Nanobody designs against an actinomycete antibiotic biosynthesis monooxygenase

The target is an antibiotic biosynthesis monooxygenase from Actinomycetes, possibly one domain of it: MFTVLVTLDVLPERLDEFLSGIQQNARACLRHEAGCLRFDVHRSAEDPHRFHLYEIYRDRAAFEIEHRSAPHYAAWRDVAARCVRPGAHVNAFAIPAFPEDLPEIPRPSRLRRRQVVAPCTDRARTSRHTPPTGWRSCQSRSW

The starting nanobody, numbered sequentially along its chain: EVQLVESGGGLVQAGGSLRLSCVASGIISSMNFMAWYRQPPGNERDWVATIRGDITGYADSVKGRFTVSRDNAKNTLYLQMNSLEPEDTATYYCWDTERKIWGQGTLVTVSS

Predicted starting complex, target first:
């Protein structure tokens, strides 16, 4: 597994646009990227305009190649360019130090998830990466 | 300005091969960051392969069977598809990540 830890400082006047964009990106990553296992969006408890993203990919190629070539990532880059302070996007890359202690991540069944479930969004509930509820609570829980 | 046109799709027997092309038209300097997606009948678009500079990446379902490449002199992206299976039946699209444009798609049908 390959971990990406992101810190973002958001322009206060762009906060609502940022929140909409990151929520859409996080949901699209979990729905459309086979290699995205986790995408948590956390709002700093001490600075309401600072955000931390906790992303887990199957491997480095799932991040560098699949994720970064996705259309939803391209849309997200535009939002980030408008909403994040220049120079305030920091990535740290890591691997699990204790992979045996991580919570179980559901094994995706791409054929079953796509063929069995008629509604296009129903599989989000089975990923165990479901976003939290409520706007402000949801943002602090969902990534 | 820039348009992407896929070609090379068609009907092929299982175990066969096809080579898809995606030609960029208009004023273009390079195809540095390009991807192939496919949409099986009744499903969403799935990632197939990406080329970014000299680095390539593939979905697990096509790894070892498909090869993405490009020829910048011809403004063309390629997908060589070998050992085709009925599950590879889809409309194939090229995606320009930098310009954020899709091609119109080319249909590939793999019969058993």
């Amino acid at each position: 597994m390959f971990t990406v830890l992101v810190t973002l400082d958001v322009l206060p006047e762009r906060l609502d646009e940022f929140l909409s964009g990151i929520q859409q990106n996080a949901r699209a990553c979990l729905r459309h990227e086979a290699g995205c296992l986790r995408f948590d969006v956390h709002r700093s408890a001490e600075d309401p305009h600072r955000f931390h993203l906790y992303e887990i990919y199957r491997d480095r190629a799932a991040f560098e190649i699949e994720h970064r070539s996705a259309p939803h990532y391209a849309a997200w880059r535009d939002v980030a360019a408008r909403c994040v302070r220049p120079g305030a996007h920091v990535n740290a890359f890591a691997i699990p130090a204790f992979p045996e202690d991580l919570p179980e991540i559901p094994r995706p069944s791409r054929l079953r998830r796509r063929q069995v479930v008629a509604p296009c969004t129903d599989r989000a509930r089975t990923s165990r990466h479901t976003p939290p509820t409520g706007w402000r609570s949801c943002q602090s829980r969902s990534w | 300005e820039v348009q992407l046109v896929e070609s090379g799709g068609g009907l092929v027997q299982a175990g066969g091969s096809l080579r898809l092309s995606c030609v960029a038209s208009g004023i273009i300097s390079s195809m540095n960051f390009m991807a192939w997606y496919r949409q099986p009948p009744g499903n969403e678009r799935d990632w197939v392969a990406t080329i970014r500079g000299d680095i390539t990446g593939y979905a697990d379902s096509v790894k070892g069977r498909f090869t993405v490449s490009r020829d910048n002199a011809k403004n063309t992206l390629y997908l060589q598809m070998n050992s085709l299976e009925p599950e590879d039946t889809a409309t194939y699209y090229c995606w320009d990540t930098e310009r954020k444009i899709w091609g119109q798609g080319t249909l590939v049908t793999v019969s058993s």

All structures and binding outcomes here are computational estimates, and none has been measured.

The first design is Thr50→Ser + Trp95→Phe. The binder's Thr50, in CDR2, touches target Ile65 and hydrogen-bonds to Ser69, while Trp95, in CDR3, bonds to the Ser69 backbone and rests on Pro71. Predicted affinity is far lower, so the starting sequence remains the incumbent, the best so far. No reliable binding geometry emerges. Phenylalanine lacks tryptophan's hydrogen-bonding ring NH, a possible cause, though the swaps are not separated.

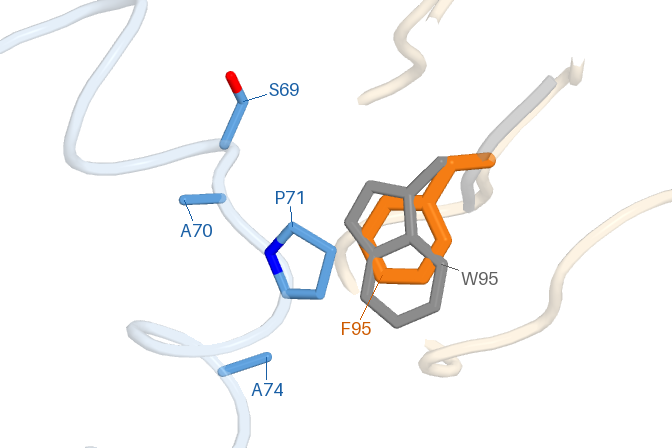
Trp95→Phe near target Ser69 and Pro71, with the old side chain gray, the new one orange and target residues blue. Each close-up shows one of several predicted models, with close polar atoms joined by dashes; the discussion ignores those that don't recur across predictions.

Next comes Phe33→Tyr + Arg52→Lys + Asp54→Gly. Phe33, in CDR1, lies against target Arg68 and Ser69. In CDR2, Arg52 sits near the like-charged target Arg68, and Asp54 has no lasting contact. The modelled interface deteriorates sharply. The binder cannot be placed with confidence, so no contacts identify the responsible swap.

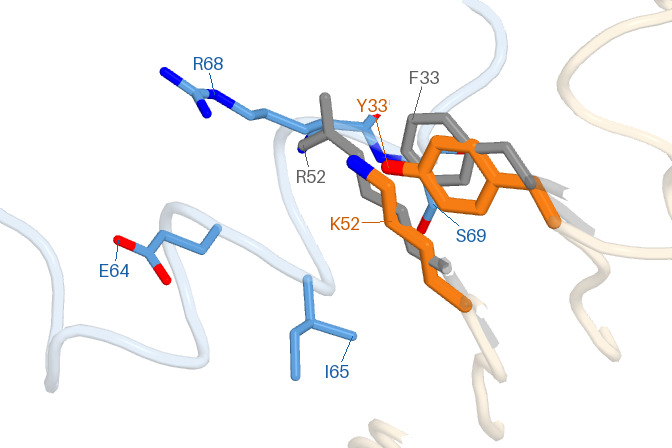
Phe33→Tyr and Arg52→Lys near target Arg68 and Ser69.

Phe33→Gly + Ile55→Met + Lys100→Arg alters all three CDRs. Besides the Phe33 contacts, it involves Ile55, which touches target Ile65, and Lys100, which touches Ala74 and forms a salt bridge with Asp78. This is predicted to improve binding and becomes the incumbent. Arg100 keeps the lysine's contacts, while Gly33 and Met55 make no steady ones. The binder shifts, its Asp46 pairing with target Arg112 and its Arg52 bonding to the Glu64 backbone. Removing the phenyl ring may permit this, but no swap can be credited alone.

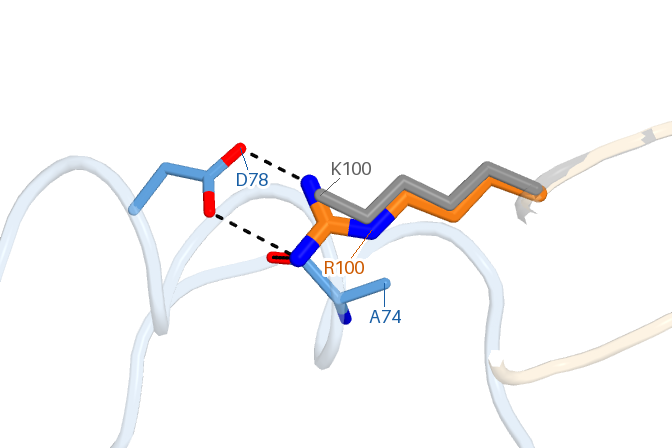
Lys100→Arg beside target Ala74 and Asp78.

In Gly57→Asn + Arg100→Tyr, the CDR2 glycine only grazes target Ile65, and the arginine engages Ala74 and Asp78. Predicted affinity falls steeply, and the incumbent stays. The complex is too uncertain to interpret, but crowding at position 57 and a bulky, uncharged ring at 100 are both possible causes.

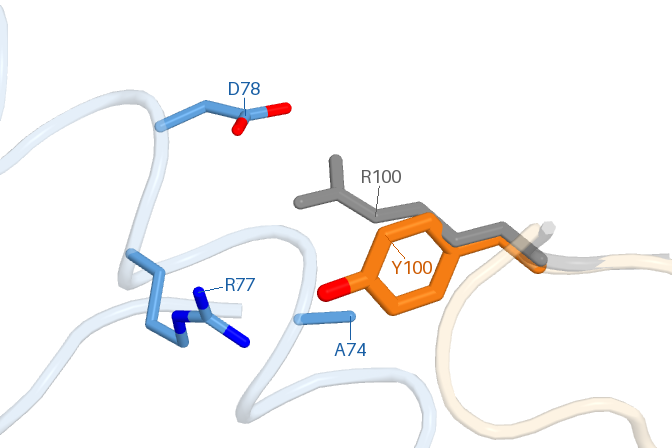
Arg100→Tyr near target Ala74, Arg77 and Asp78.

Thr50→Ser on its own removes a methyl group from the residue contacting target Ile65 and Ser69. The modelled interface improves, making this the incumbent. Ser50 keeps the Ser69 hydrogen bond and releases Ile65. The binder resettles with Arg52 against target Ile65 and Arg68, although its Asp46 loses Arg112. The hydroxyl seems to be what matters, and the smaller residue may ease the fit. This also casts suspicion on Phe95 in the first design, albeit in a different background.

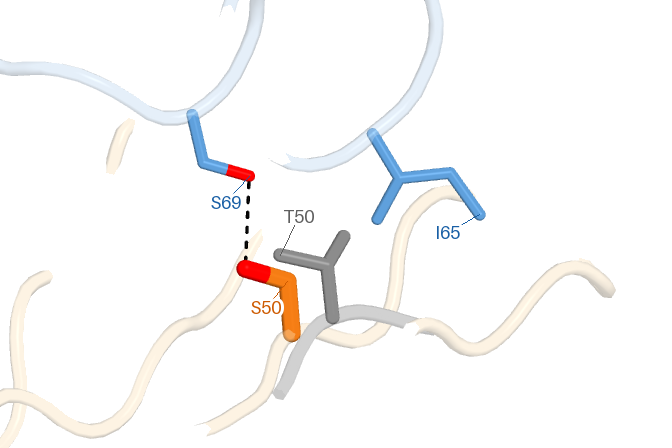
Thr50→Ser beside target Ile65 and Ser69.

Thr56→Arg + Gly57→Asp replaces two CDR2 residues that just brush target Ile65. The pair is predicted to impair binding severely and is dropped. Arg56 still hardly touches the target. Asp57 meets Ala61 and Ile65 and forms a salt bridge with Arg58, but lies near the target's acidic Asp59 and Glu66. The binder moves, and although its Tyr37 reaches Pro71, its Asp60 loses Arg58 and its Glu44 loses His32. Repulsion and displacement plausibly outweigh the new contacts.

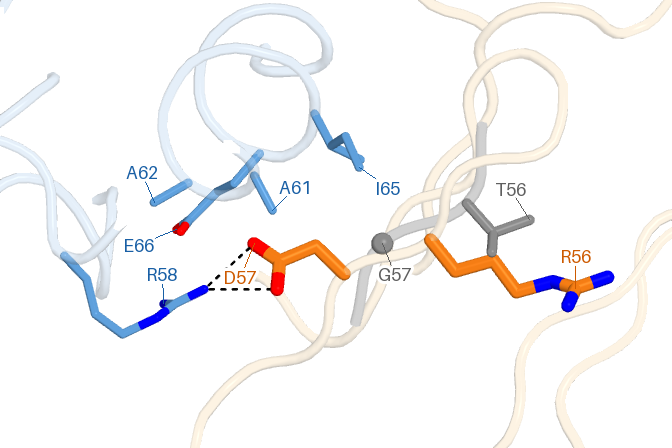
Thr56→Arg and Gly57→Asp near target Arg58, Ala61, Ile65 and Glu66.

Arg100→Leu replaces a residue that now touches target Ala74, bonds to its backbone and pairs with Asp78. Predicted affinity is essentially unchanged, and the incumbent is kept. In a shifted pose, leucine retains only the nonpolar contact with Ala74. The salt bridge therefore looks dispensable, as exposed ones often are.

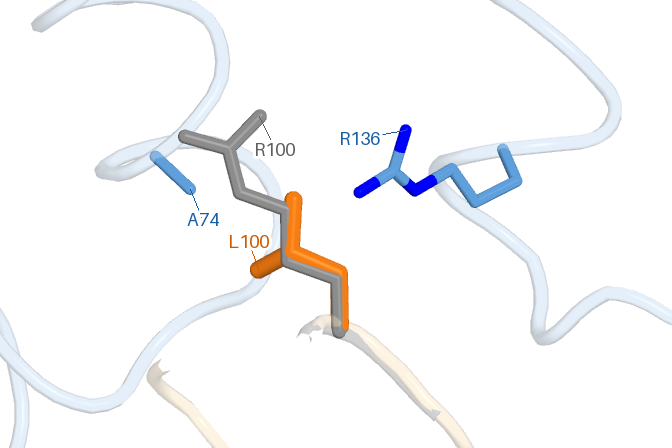
Arg100→Leu with target Ala74 and Arg136.

Gly57→Phe + Arg100→Glu puts a ring at the glycine next to target Ile65 and reverses the charge facing Asp78. Predicted affinity is much lower, and neither swap is kept. No dependable pose results. The ring may not fit, and the glutamate may be repelled by Asp78.

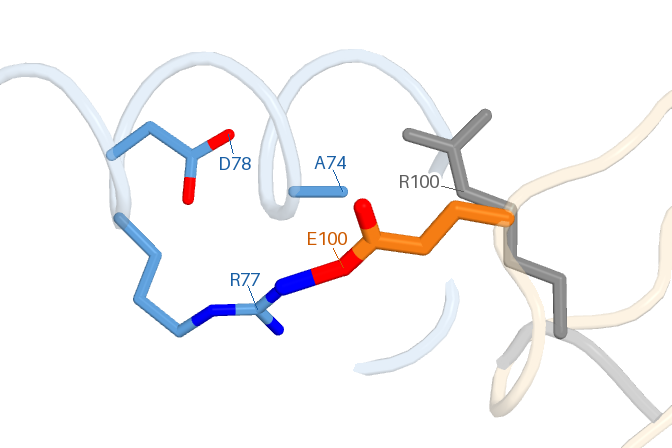
Arg100→Glu near target Ala74, Arg77 and Asp78.

Gly57→Ser alone adds a small side chain where the binder skims target Ile65. The modelled interface deteriorates badly, leaving the incumbent in place. The binder no longer docks convincingly. Glycine probably allows a close approach or a backbone conformation that other residues disfavor, which could also explain the earlier designs that replace it.

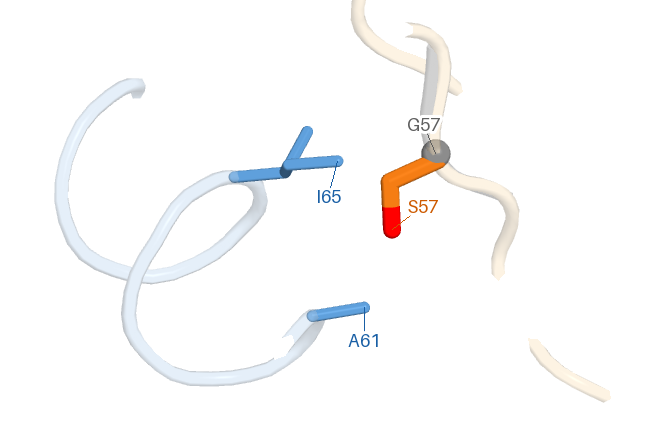
Gly57→Ser near target Ala61 and Ile65.

Trp95→Leu + Thr97→Val changes two CDR3 residues: the tryptophan that bonds to the target's Ser69 backbone and covers Pro71, and the threonine resting on Ser69. A large drop in predicted affinity rules the pair out. Leu95 and Val97 still touch Pro71 and Ser69 respectively, but the hydrogen bond is gone. As the binder slides, its Arg52 loses Glu64 and Ile65, and its Arg100 trades the Ala74 backbone bond for contact with Ala75. Nonpolar contact alone appears insufficient here.

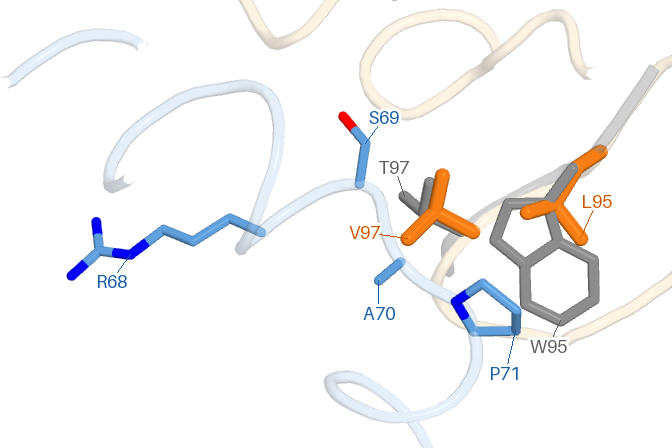
Trp95→Leu and Thr97→Val beside target Ser69, Ala70 and Pro71.

Thr97→Asp introduces a charge at the residue lying on target Ser69. It is predicted to impair binding greatly and is set aside. Asp97 only skirts target Arg68, Ser69, Ala74 and Arg77, and the binder's Arg52 and Arg100 lose their bonds to the Glu64 and Ala74 backbones. The carboxylate probably gives up water without gaining a salt bridge.

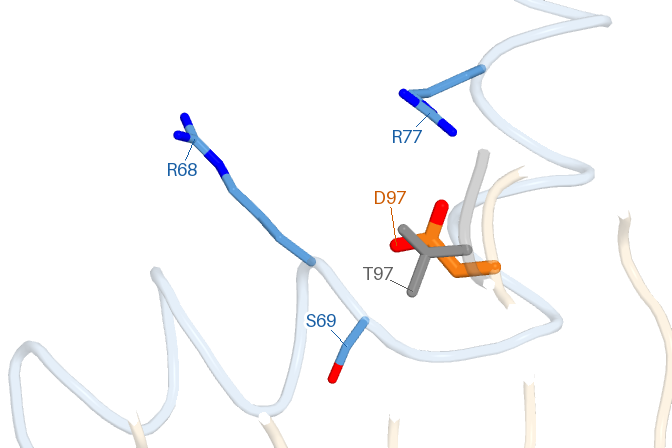
Thr97→Asp near target Arg68, Ser69 and Arg77.

Ala35→Leu + Gly57→Ala enlarges a CDR1 residue at the edge of target Ser69 and the glycine beside Ile65. Predicted affinity is far below the incumbent's. No trustworthy complex forms. Losing the glycine may be enough, so the effect of Leu35 is unknown.

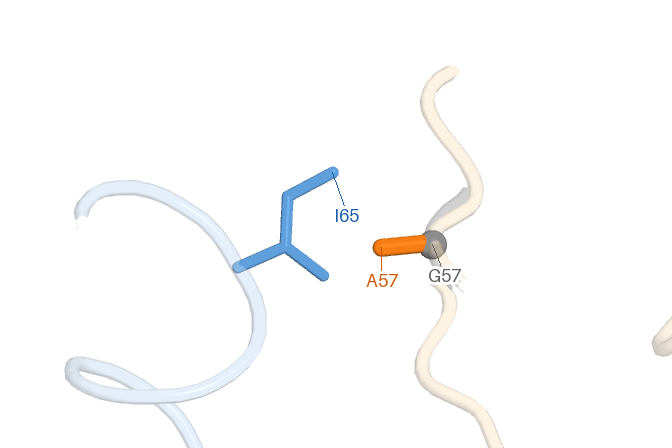
Gly57→Ala beside target Ile65.

Arg52→Asp + Gly57→Thr + Trp95→Gln follows. Arg52 lies along target Ile65 and Arg68 and bonds to the Glu64 and Arg68 backbones, Gly57 grazes Ile65, and Trp95 holds Ser69 and Pro71. The modelled interface deteriorates drastically, and the incumbent stands. The binder's placement is unresolved. Aspartate might complement Arg68, but it is short and cannot donate arginine's hydrogen bonds, and either of the other swaps could also be responsible.

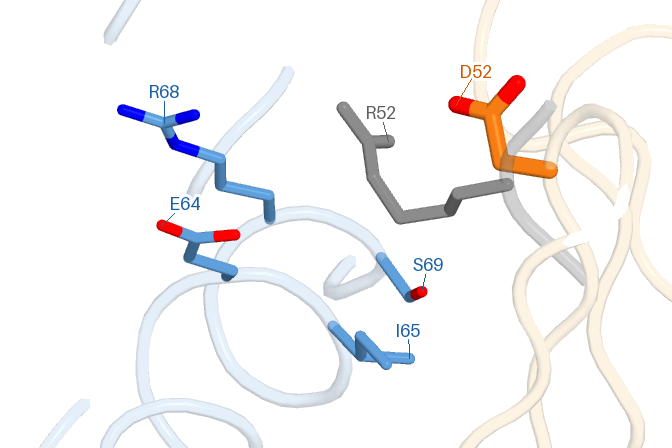
Arg52→Asp near target Glu64, Ile65 and Arg68.

Ser50→Gln lengthens the side chain that hydrogen-bonds to target Ser69. Predicted affinity drops a long way, so serine stays. No credible pose remains. Glutamine can form hydrogen bonds too, but is probably too long for a space that favors serine over threonine.

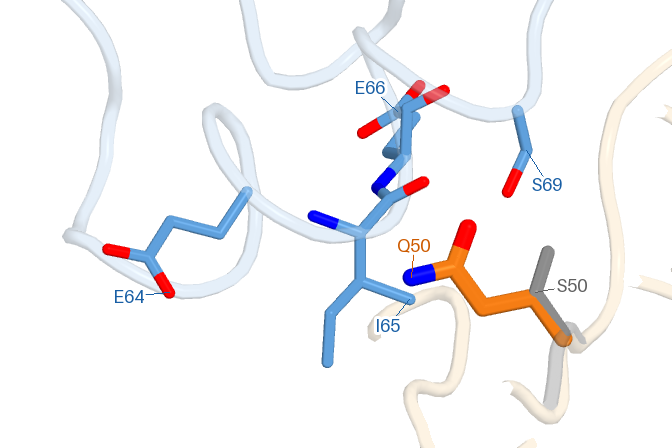
Ser50→Gln near target Ile65, Glu66 and Ser69.

Gly33→Tyr + Arg100→Leu combines a position with no steady target contact and the arginine at target Ala74 and Asp78. The combination is predicted to improve binding and takes over as the incumbent. Leu100 touches Ala74, the binder's Trp47 gains contact with Ile65, and its Arg52 loses the Glu64 bond. Since Leu100 alone makes little difference, the gain seems to need Tyr33, by itself or with the leucine. The tyrosine has no consistent target contact, so the contacts do not explain its part.

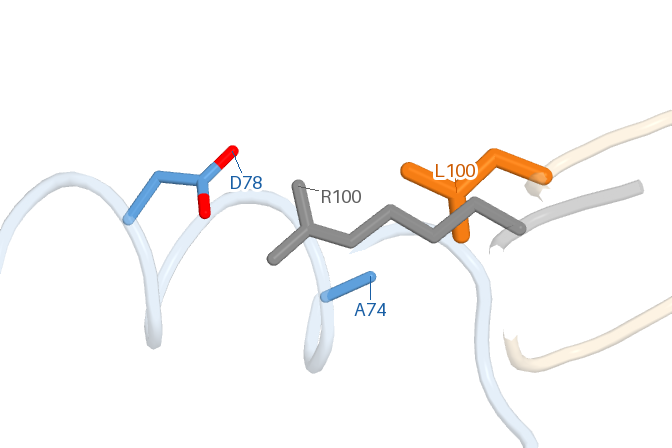
Arg100→Leu beside target Ala74 and Asp78.

Ser50→Thr + Arg52→Gly alters the serine bonded to target Ser69 and the arginine lying on Ile65 and Arg68. The modelled interface is much poorer, and both swaps are discarded. The binder finds no well-defined position. Threonine supports a pose in earlier designs, so losing the long arginine is the likelier main cause.

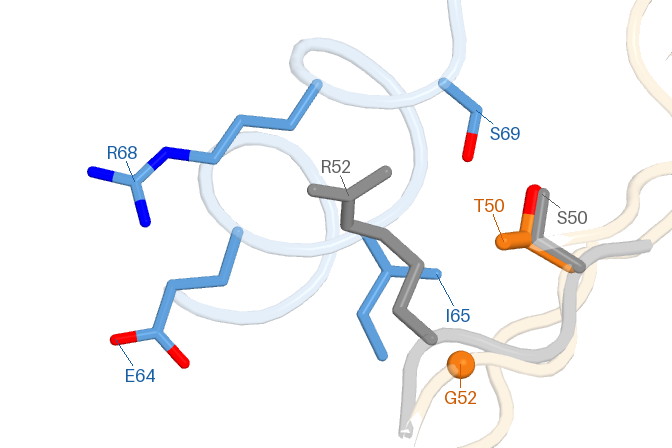
Ser50→Thr and Arg52→Gly near target Ile65, Arg68 and Ser69.

Thr97→Arg places a long, positive side chain where threonine meets target Ser69. This is predicted to impair binding heavily, and the incumbent holds. No reliable complex is obtained. Crowding and repulsion from target Arg68 and Arg77 are plausible, and since aspartate also fares poorly, the position seems to favor a small, neutral residue.

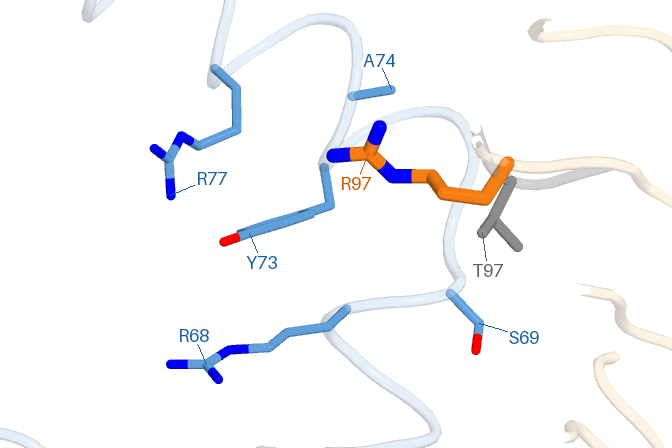
Thr97→Arg near target Arg68, Ser69 and Arg77.

The best design overall carries Phe33→Tyr + Thr50→Ser + Ile55→Met + Lys100→Leu, with a confidently modelled interface and predicted affinity far above the start: EVQLVESGGGLVQAGGSLRLSCVASGIISSMNYMAWYRQPPGNERDWVASIRGDMTGYADSVKGRFTVSRDNAKNTLYLQMNSLEPEDTATYYCWDTERLIWGQGTLVTVSS

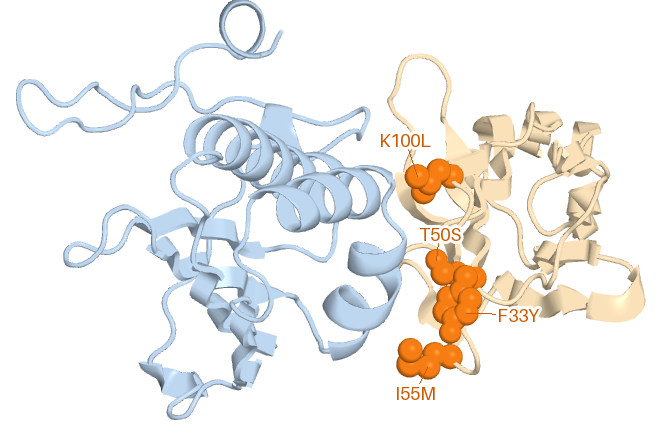
The final complex, with the target pale blue, the binder pale orange and side chains that differ from the start as orange spheres.

The predictions favor a binder that fits closely against the mostly helical target surface from Ile65 to Ala74, centered on Ser69. They favor a small hydroxyl at binder position 50 to bond with Ser69, tryptophan at 95 to bond with its backbone and cover Pro71, and a compact, neutral threonine at 97. Arg52 appears to suit Ile65 and Arg68 through its length and backbone hydrogen bonding, despite the like charge. Position 100 accepts leucine or arginine against Ala74, and Tyr33 is favored alongside Leu100 for unclear reasons.

The framework completes the modelled interface, though it is never varied: binder Trp47 lies on target Ile65 and Glu66, Trp102 on Pro71, Glu44 pairs with Arg31 and bonds to His32, and Asp60 pairs with Arg58. The predictions argue against replacing Gly57, lengthening residue 50 or putting either charge at 97, and, less directly, against giving up Arg52 or Trp95.